Biochemist: The target is Type II secretion system protein I from Serratia marcescens: MRSLSAIEAKTVALWVADNQLTLLQLDPRPPTLAWHSGTTVMAGETWHWRYRGRETSDAGMRAIAIEVRRDPQDRNALVEMLTYRALP

The starting antibody Fv, numbered sequentially along each chain, is: VH: EVQLQQSGVELVRAGSSVKMSCKASGYIFTIHELNWVKQRPGQGLEWIGYNDPLDGEATYNEKFKGKTTLTVDKSSNTAYMQLRSLTSEDSAVYFCARFHSEIITPVKDYWGQGTTLTVSS VL: DIQMTQIPSSLSASLGDRVSISCRASQDVYGLLNWYQQKPDGTIKLLIYFADNLESGVPSRFSGSGSGTDYSLTISNLEQEDIATYFCQQEYRYPLTFGGGTKLEIK

Backbone model:
């Protein structure tokens, strides 16, 4: 059995989040305001992510927020990332 | 398959409170938000708010903040809506719903059958 | 709040007809406009998301169009099962808001 250190786990979780944000940028449709969840296997472990679109103060802009967890039941995400895109 | 089973018809007196339920099955409860929607007789739909099923926190339409409390019980996969200080304006059908999500893995919308609330004076 | 105005409020048509329902938003919603169907028994389902995307399992006789503040739902070749009330809904900003509905009846 092998477990990741806290620094290693956060690093892998950042890669998972970045990969998911990249995939979301490829879809011409922005994410909805609702949470959407999934998993990714990386570094021998299953990582649980969820993302949603979020309002911004700027007209025609939407934020994309993503959270990544080792345990899908954890209240706190291991990492959180935010990016932005223009609406069509 | 995915089901949202709502509690039964409610007939209550003005001024009282009521708590209705929405039991989810057929999916992992903590993955998707549950929304609540009000429909008064012969009228359109009003979004009340939702619970984040992961931490149980609620987000409300400001119109309903003082009227409603949205909670979840993860152990029973059940969401609850409590309405307080009932008036005839609260007489409506109330739906719980899991809204559509479609980006990487499309998620179809699902709606409960509705709970009819009648408030008598 | 973004107000959604639907026209007409009710509509009577014959089997096989083509009908359109209009939805106007009080401000630009950038194509983030959904259409729902509520059957007479009260059941609700999504038909169209993001203005013109057909939900899985929905017949191709349903279509959506529009941009900015003006959107429409078109039903071609009406069938008996299309008796329902139709609602538009914007998903650009909270609170999510619905149009007042269009009740469709078959003559």

Structural biologist: All structures and outcomes here are computed, not measured, with each predicted complex scored at its interface.

Biochemist: What does light Y49W/N53Y/Y94W do?

Structural biologist: It is predicted to be tolerated, and the baseline stays. Light W49 trades a hydrogen bond to target R29 for packing, and light Y53 lies against that arginine as the asparagine did. In CDR-L3, W94 still covers target L33 but loses the tyrosine's hydrogen bond to its backbone. These sites seem able to accommodate large rings.

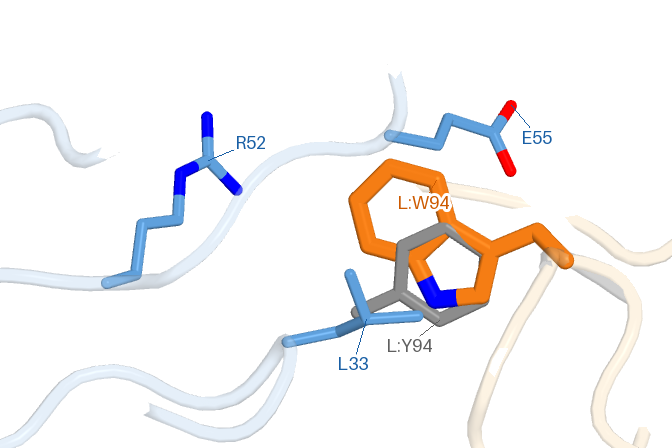
Light Y94W near target L33, R52 and E55, with the old side chain gray, the new one orange and target residues blue. Dashes in these pictures mark polar contacts in a single prediction; a bond that most other predictions lack is treated as absent in the text.

Biochemist: And light Y30Q/L32A/Y94W?

Structural biologist: That underperforms badly in silico and is dropped. No reliable binding arrangement emerges, so there are no new contacts to read. In the baseline, light Y30 and L32 in CDR-L1 both rest against target L87. Since W94 was tolerated in the previous design, I suspect the loss of their hydrophobic bulk.

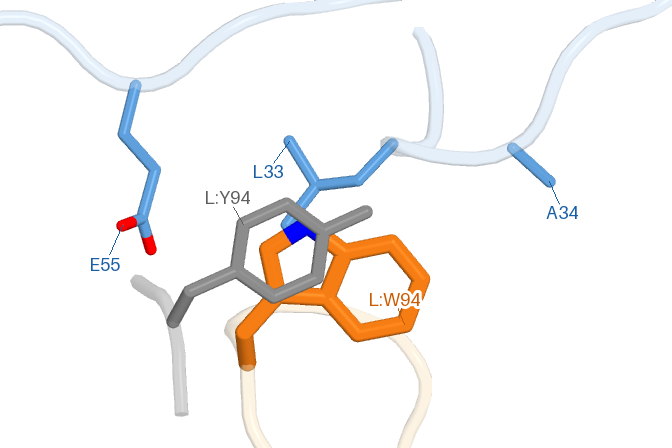
Light Y94W with target L33, A34 and E55.

Biochemist: How does heavy H100F/light F50Y fare?

Structural biologist: It is inferior by the score, so the baseline holds. Heavy position 100 only grazes the target with either ring. Light F50 in CDR-L2 covers target R29, P30 and T32, whereas tyrosine loses the proline, and light Y49's hydrogen bond to target R29 also goes. The added hydroxyl may fit poorly, though neither change is isolated.

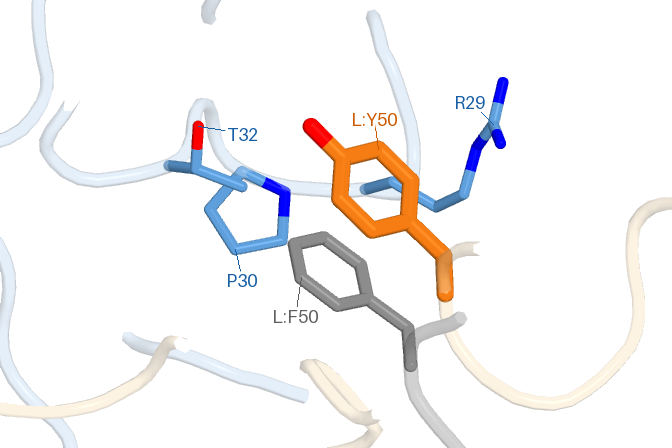
Light F50Y beside target R29, P30 and T32.

Biochemist: What about heavy S101G/I103T, in CDR-H3?

Structural biologist: The score is essentially unchanged, as is the baseline. Glycine gives up the serine's hydrogen bond to target H36, and threonine retains none of the isoleucine's contacts with target L24, D27, R29 and P31. The contacts don't explain why this costs so little.

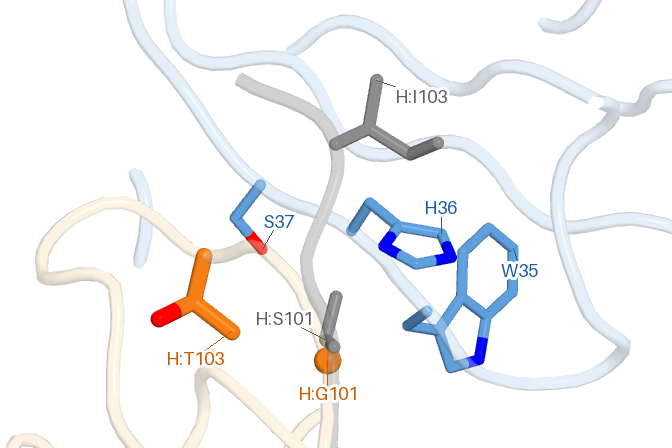
Heavy S101G/I103T near target W35, H36 and S37, with the old binder laid onto the new pose.

Biochemist: What happens with heavy L54D/I104L/light E91L?

Structural biologist: It is predicted to bind more weakly and is set aside. Heavy L54 in CDR-H2 lies against target R50, R69 and Q73, and aspartate instead forms salt bridges with those arginines. But heavy L104 leaves target L23 and L24, and light L91 loses the glutamate's hydrogen bonds to target L33 and R62. Heavy E33 and D52 also lose their bonds to target W35. The new charge pairs apparently cannot cover these losses.

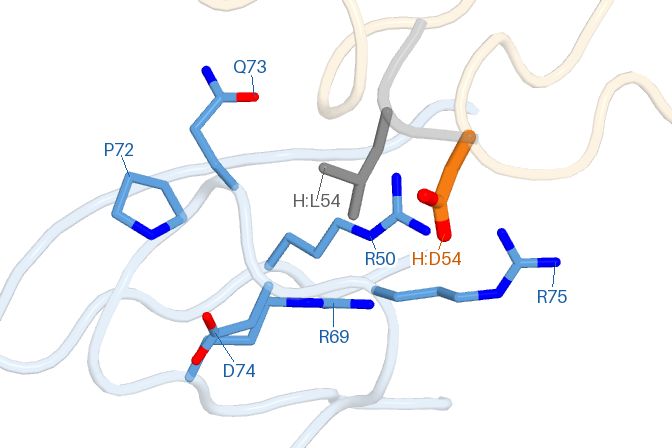
Heavy L54D among target R50, R69 and P72 to R75.

Biochemist: And light F50M/Y92G/Y94I?

Structural biologist: It is predicted to be severely damaging, and we keep the baseline. Light M50 holds target R29 but loses P30 and T32. Light G92 keeps its backbone bond to target R62 but loses the contacts with G60 and L87. Light I94 still meets target L33, without the hydrogen bond. Removing these rings together probably strips too much surface from the interface.

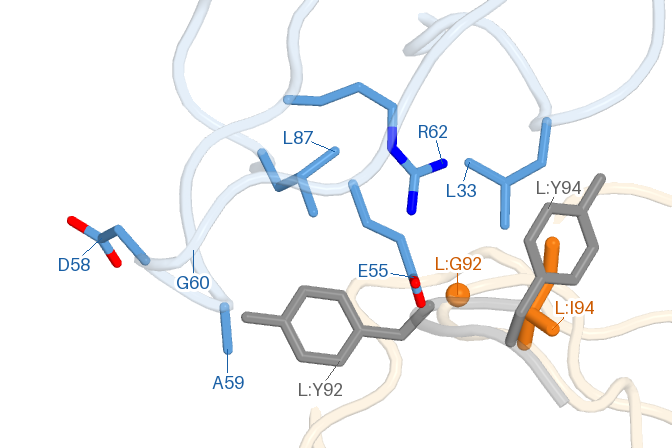
Light Y92G/Y94I with target L33, E55, G60, R62 and L87.

Biochemist: What comes of heavy L54F/light Y49I?

Structural biologist: This is far inferior by the score and is discarded. Heavy F54 keeps target R50 and R69 and reaches D74 and R75 instead of Q73. Light I49 loses hold of target R29, which both tyrosine and tryptophan reach. CDR-L3 also loses hydrogen bonds to target R62 and T56, so the larger ring or the missing one may disturb how the Fv sits.

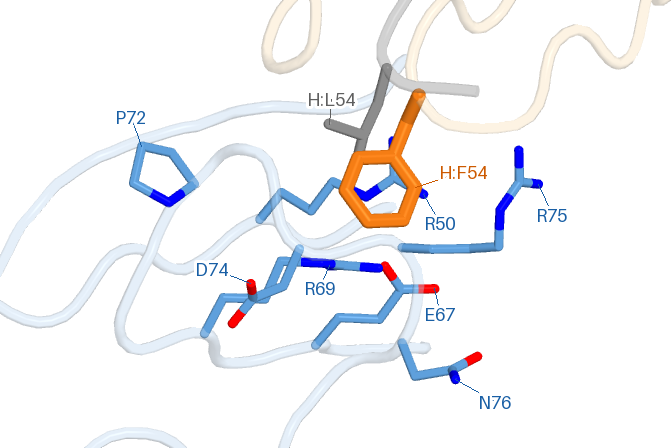
Heavy L54F near target R50, R69, D74 and R75.

Biochemist: How about light Y92F/Y94H?

Structural biologist: It outperforms the baseline in silico and replaces it. Light F92 gives up the hydrogen bond to target G60, keeps its backbone bond to R62, and now lies against both R62 and L87. The smaller light H94 retains only its packing with target L33. The pose shifts, bringing light Y30 onto target P30 and P88, and light L32 from target L87 to R29. The gain may come from this reseating, with flat rings preserved at both changed sites.

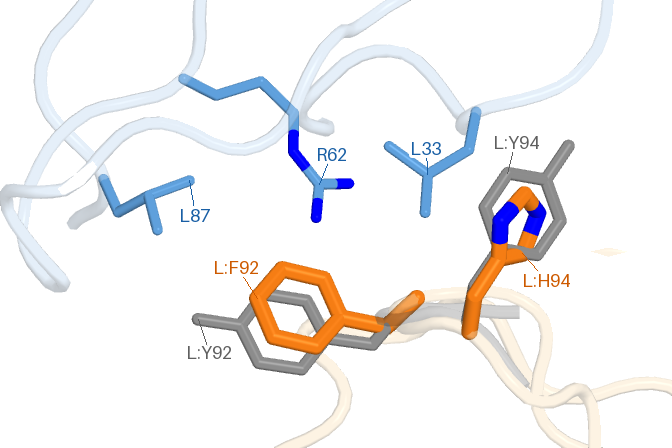
Light Y92F/Y94H with target L33, R62 and L87, the old binder laid onto the new pose.

Biochemist: From there, what does heavy S101K/I103M/light F92Y do?

Structural biologist: It scores about level, leaving the baseline in place. Heavy K101 swaps the bond to target H36 for one to the W35 backbone. Heavy M103 touches target H36 as well as S37, where the isoleucine now sits. Light Y92 adds a bond to the target A59 backbone, while light Y30 loses its proline contacts. Restoring the hydroxyl brings no net benefit in this combination.

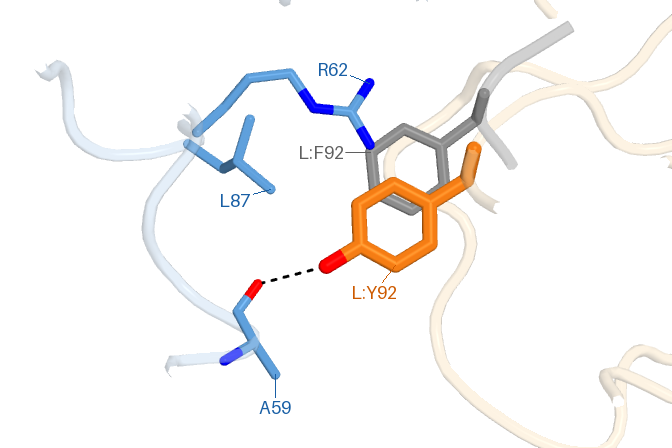
Light F92Y beside target A59, R62 and L87.

Biochemist: And light L32H/F92M?

Structural biologist: Weaker binding is predicted, so it is not kept. Light L32 sits against target R29 and T32, whereas histidine only brushes nearby residues. Heavy E102 also loses its salt bridge to target R29. Light M92 preserves the phenylalanine's contacts, which points toward position 32, although a flexible chain may be a poorer partner than a ring for target R62.

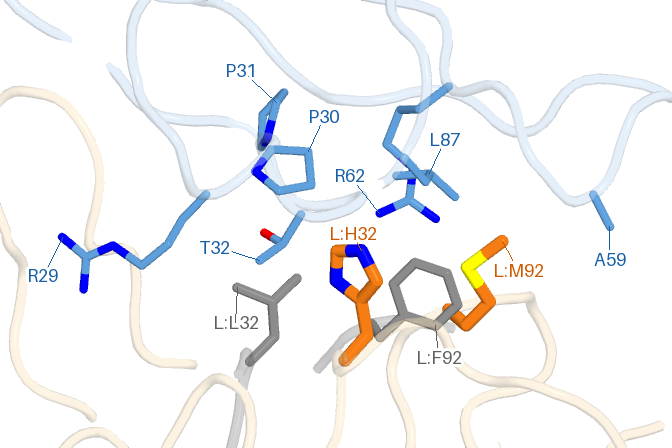
Light L32H/F92M with target R29, T32, R62 and L87.

Biochemist: What about heavy Y50N/light L32R?

Structural biologist: The pair is predicted to be tolerated, without displacing the baseline. Heavy Y50 now only skims target L33 and R52, so asparagine loses little by making no lasting contact. Light R32 keeps target T32 and bonds to the P30 backbone, but puts positive charge beside R29. Heavy E102's salt bridge is lost while heavy E57 gains one with target R52, so the effects may cancel.

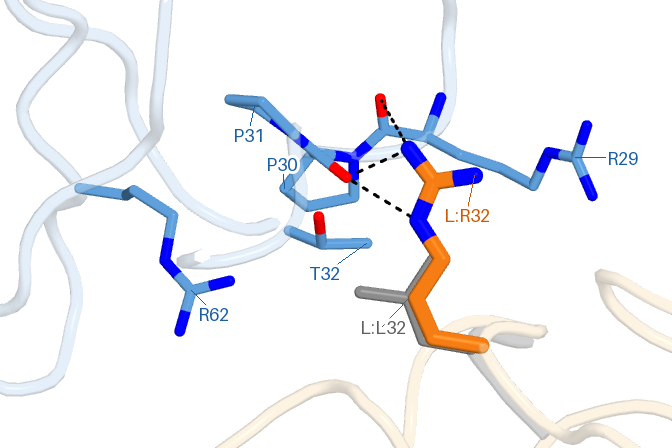
Light L32R near target R29, P30 and T32.

Biochemist: How does heavy L54F/light F92P come out?

Structural biologist: It is predicted to be highly damaging and is dropped, with no trustworthy pose to inspect. Proline has no backbone NH and restricts the loop, which could disrupt light position 92's bond to target R62. Phenylalanine at heavy 54 could crowd target R50 and R69. Both designs containing it fare very poorly, but each carries another suspect change.

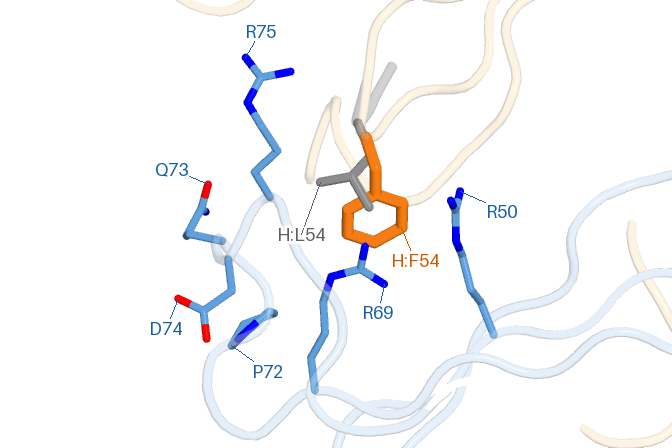
Heavy L54F with target R50, R69, Q73 and R75.

Biochemist: And heavy I31S/light L32G?

Structural biologist: That underperforms in silico, and the baseline stands. Heavy S31 in CDR-H1 keeps the backbone bond to target S37. Light G32 has no side chain to reach target R29 or T32, the pose moves, and heavy E102 loses its salt bridge. Alongside the other variants, this suggests light 32 needs a side chain that reaches and fits this loop.

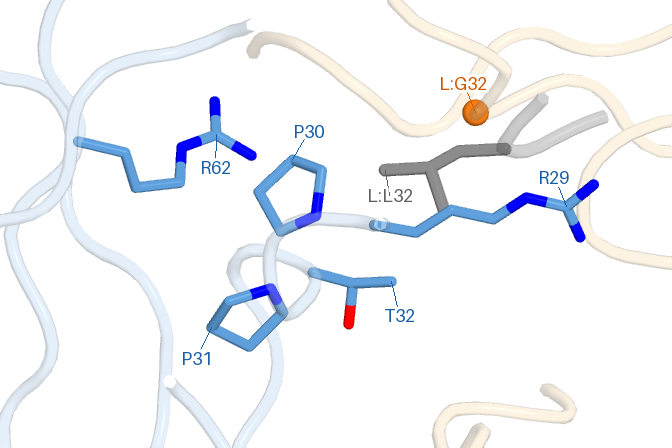
Light L32G beside target R29 to T32.

Biochemist: What does heavy E33D/Y50R give?

Structural biologist: It is predicted to bind more tightly and becomes the baseline. The shorter heavy D33 leaves target A34 but keeps both its packing and its backbone bond with W35. Heavy R50, replacing a marginal tyrosine, lies against target A34 and donates a hydrogen bond to the L33 backbone. Heavy D52 also settles against target W35, and heavy E57 pairs with target R52. The changes look complementary, with arginine taking over where the acid withdraws.

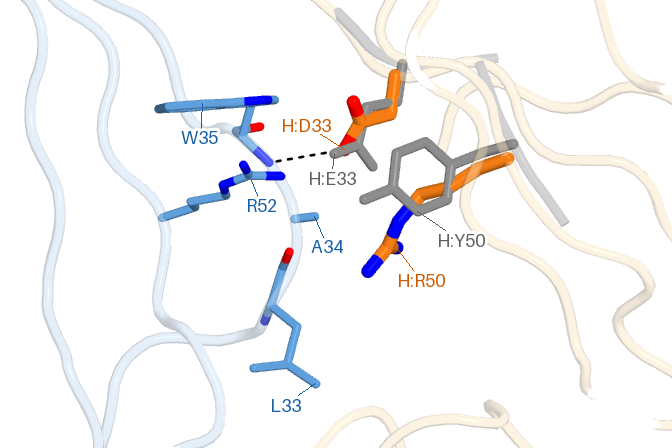
Heavy E33D/Y50R with target L33, A34, W35 and R52.

Biochemist: What if those tyrosines return, with heavy R50Y/light H94Y?

Structural biologist: The result is inferior by the score, so both reversions are dropped. Heavy Y50 hydrogen-bonds to target R52 but leaves L33 and A34, and heavy E57 loses its salt bridge to that arginine. Light Y94 takes over bonding to the target L33 backbone. Arginine with histidine seems to share this patch better than the tyrosines do.

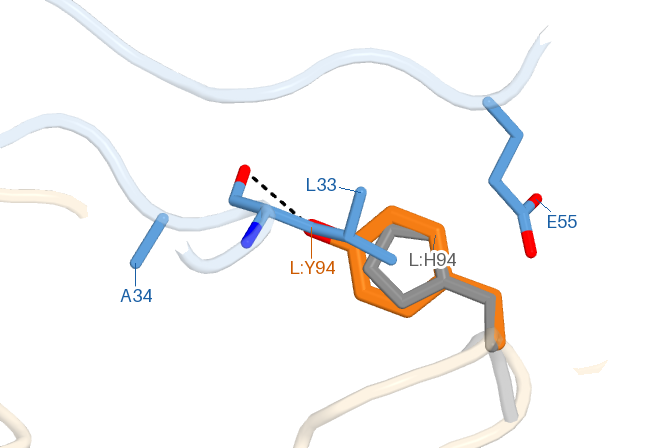
Light H94Y near target L33, A34 and E55.

Biochemist: And heavy T30V/I103M/I104S?

Structural biologist: This is predicted to be advantageous and is carried forward. Heavy V30 exchanges a bond to the target P72 backbone for packing against Q73. Heavy M103 lies across target W49 and Y51, where isoleucine met H36 and W49. Heavy 104 has no stable contact before or after. Flexible methionine may suit those aromatic rings, but it also appeared in a neutral design, so it cannot take sole credit.

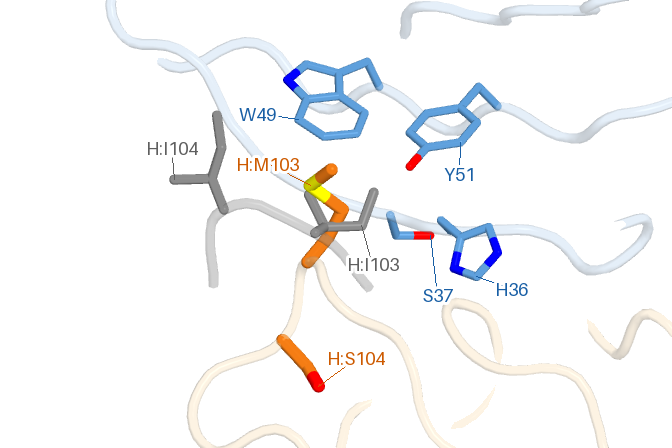
Heavy I103M/I104S with target H36, S37, W49 and Y51.

Biochemist: What happens with heavy D33L/E102L?

Structural biologist: It underperforms in silico and is not adopted. Heavy L33 touches target A34 and W35 but loses the hydrogen bond to the W35 backbone. Heavy L102 moves to target H36, removing a like-charge approach to D27 but also a bond to Y51. The heavy E57 salt bridge and heavy S101's bond to target H36 disappear too. Nonpolar contact seems a poor substitute for this polar network.

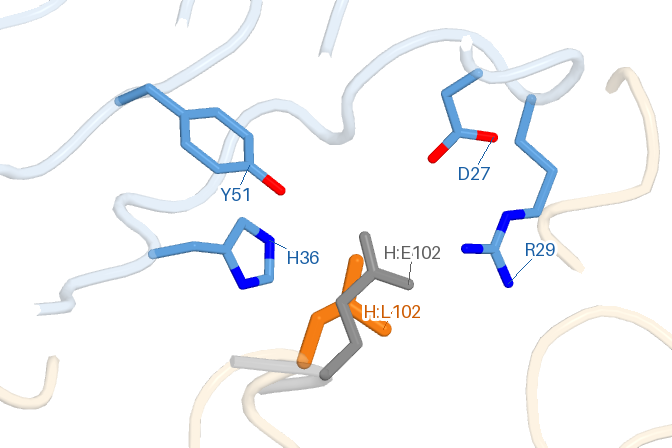
Heavy E102L near target D27, R29, H36 and Y51.

Biochemist: Which design is best overall?

Structural biologist: The one with heavy T30V/E33D/Y50R/I103M/I104S and light Y92F/Y94H. It is far superior to the start by the score, and its interface is confidently predicted. Its sequence is: VH: EVQLQQSGVELVRAGSSVKMSCKASGYIFVIHDLNWVKQRPGQGLEWIGRNDPLDGEATYNEKFKGKTTLTVDKSSNTAYMQLRSLTSEDSAVYFCARFHSEMSTPVKDYWGQGTTLTVSS VL: DIQMTQIPSSLSASLGDRVSISCRASQDVYGLLNWYQQKPDGTIKLLIYFADNLESGVPSRFSGSGSGTDYSLTISNLEQEDIATYFCQQEFRHPLTFGGGTKLEIK

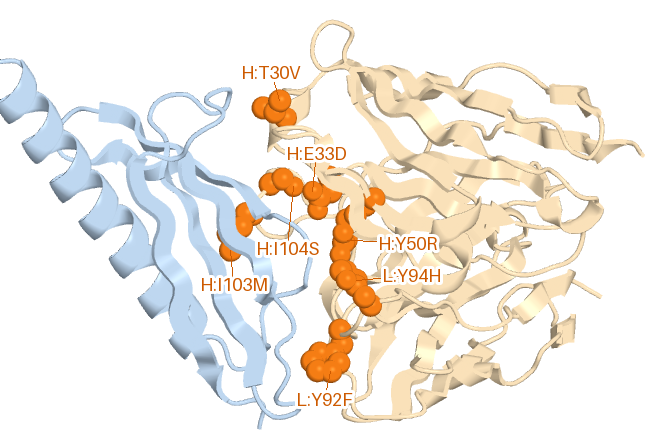
The final complex, with the target pale blue, the binder pale orange and side chains that differ from the start as orange spheres.

Biochemist: So what does this target want from a binder?

Structural biologist: The predictions favor polar partners around target A34 to S37, R50 and R52. On the heavy chain, that means D33 and D52 bonding to target W35, arginine at 50 against target A34, and D52 and E57 pairing with the target arginines. Beside them, they favor leucine at heavy 54 and accept methionine at heavy 103 across target W49 and Y51.

On the light chain, they favor rings at 30, 50, 92 and 94, covering the target loop from R29 to L33, along with R62 and L87. Leucine suits light 32, and light R93 pairs with target E55. Heavy 101 and 103 are comparatively forgiving.

Since changes always come in combinations, the cautions are inferences. The predictions argue against very small residues at light 32, nonaromatic ones at light 92, phenylalanine at heavy 54, and leucine in place of the hydrogen-bonding acids at heavy 33, heavy 102 and light 91.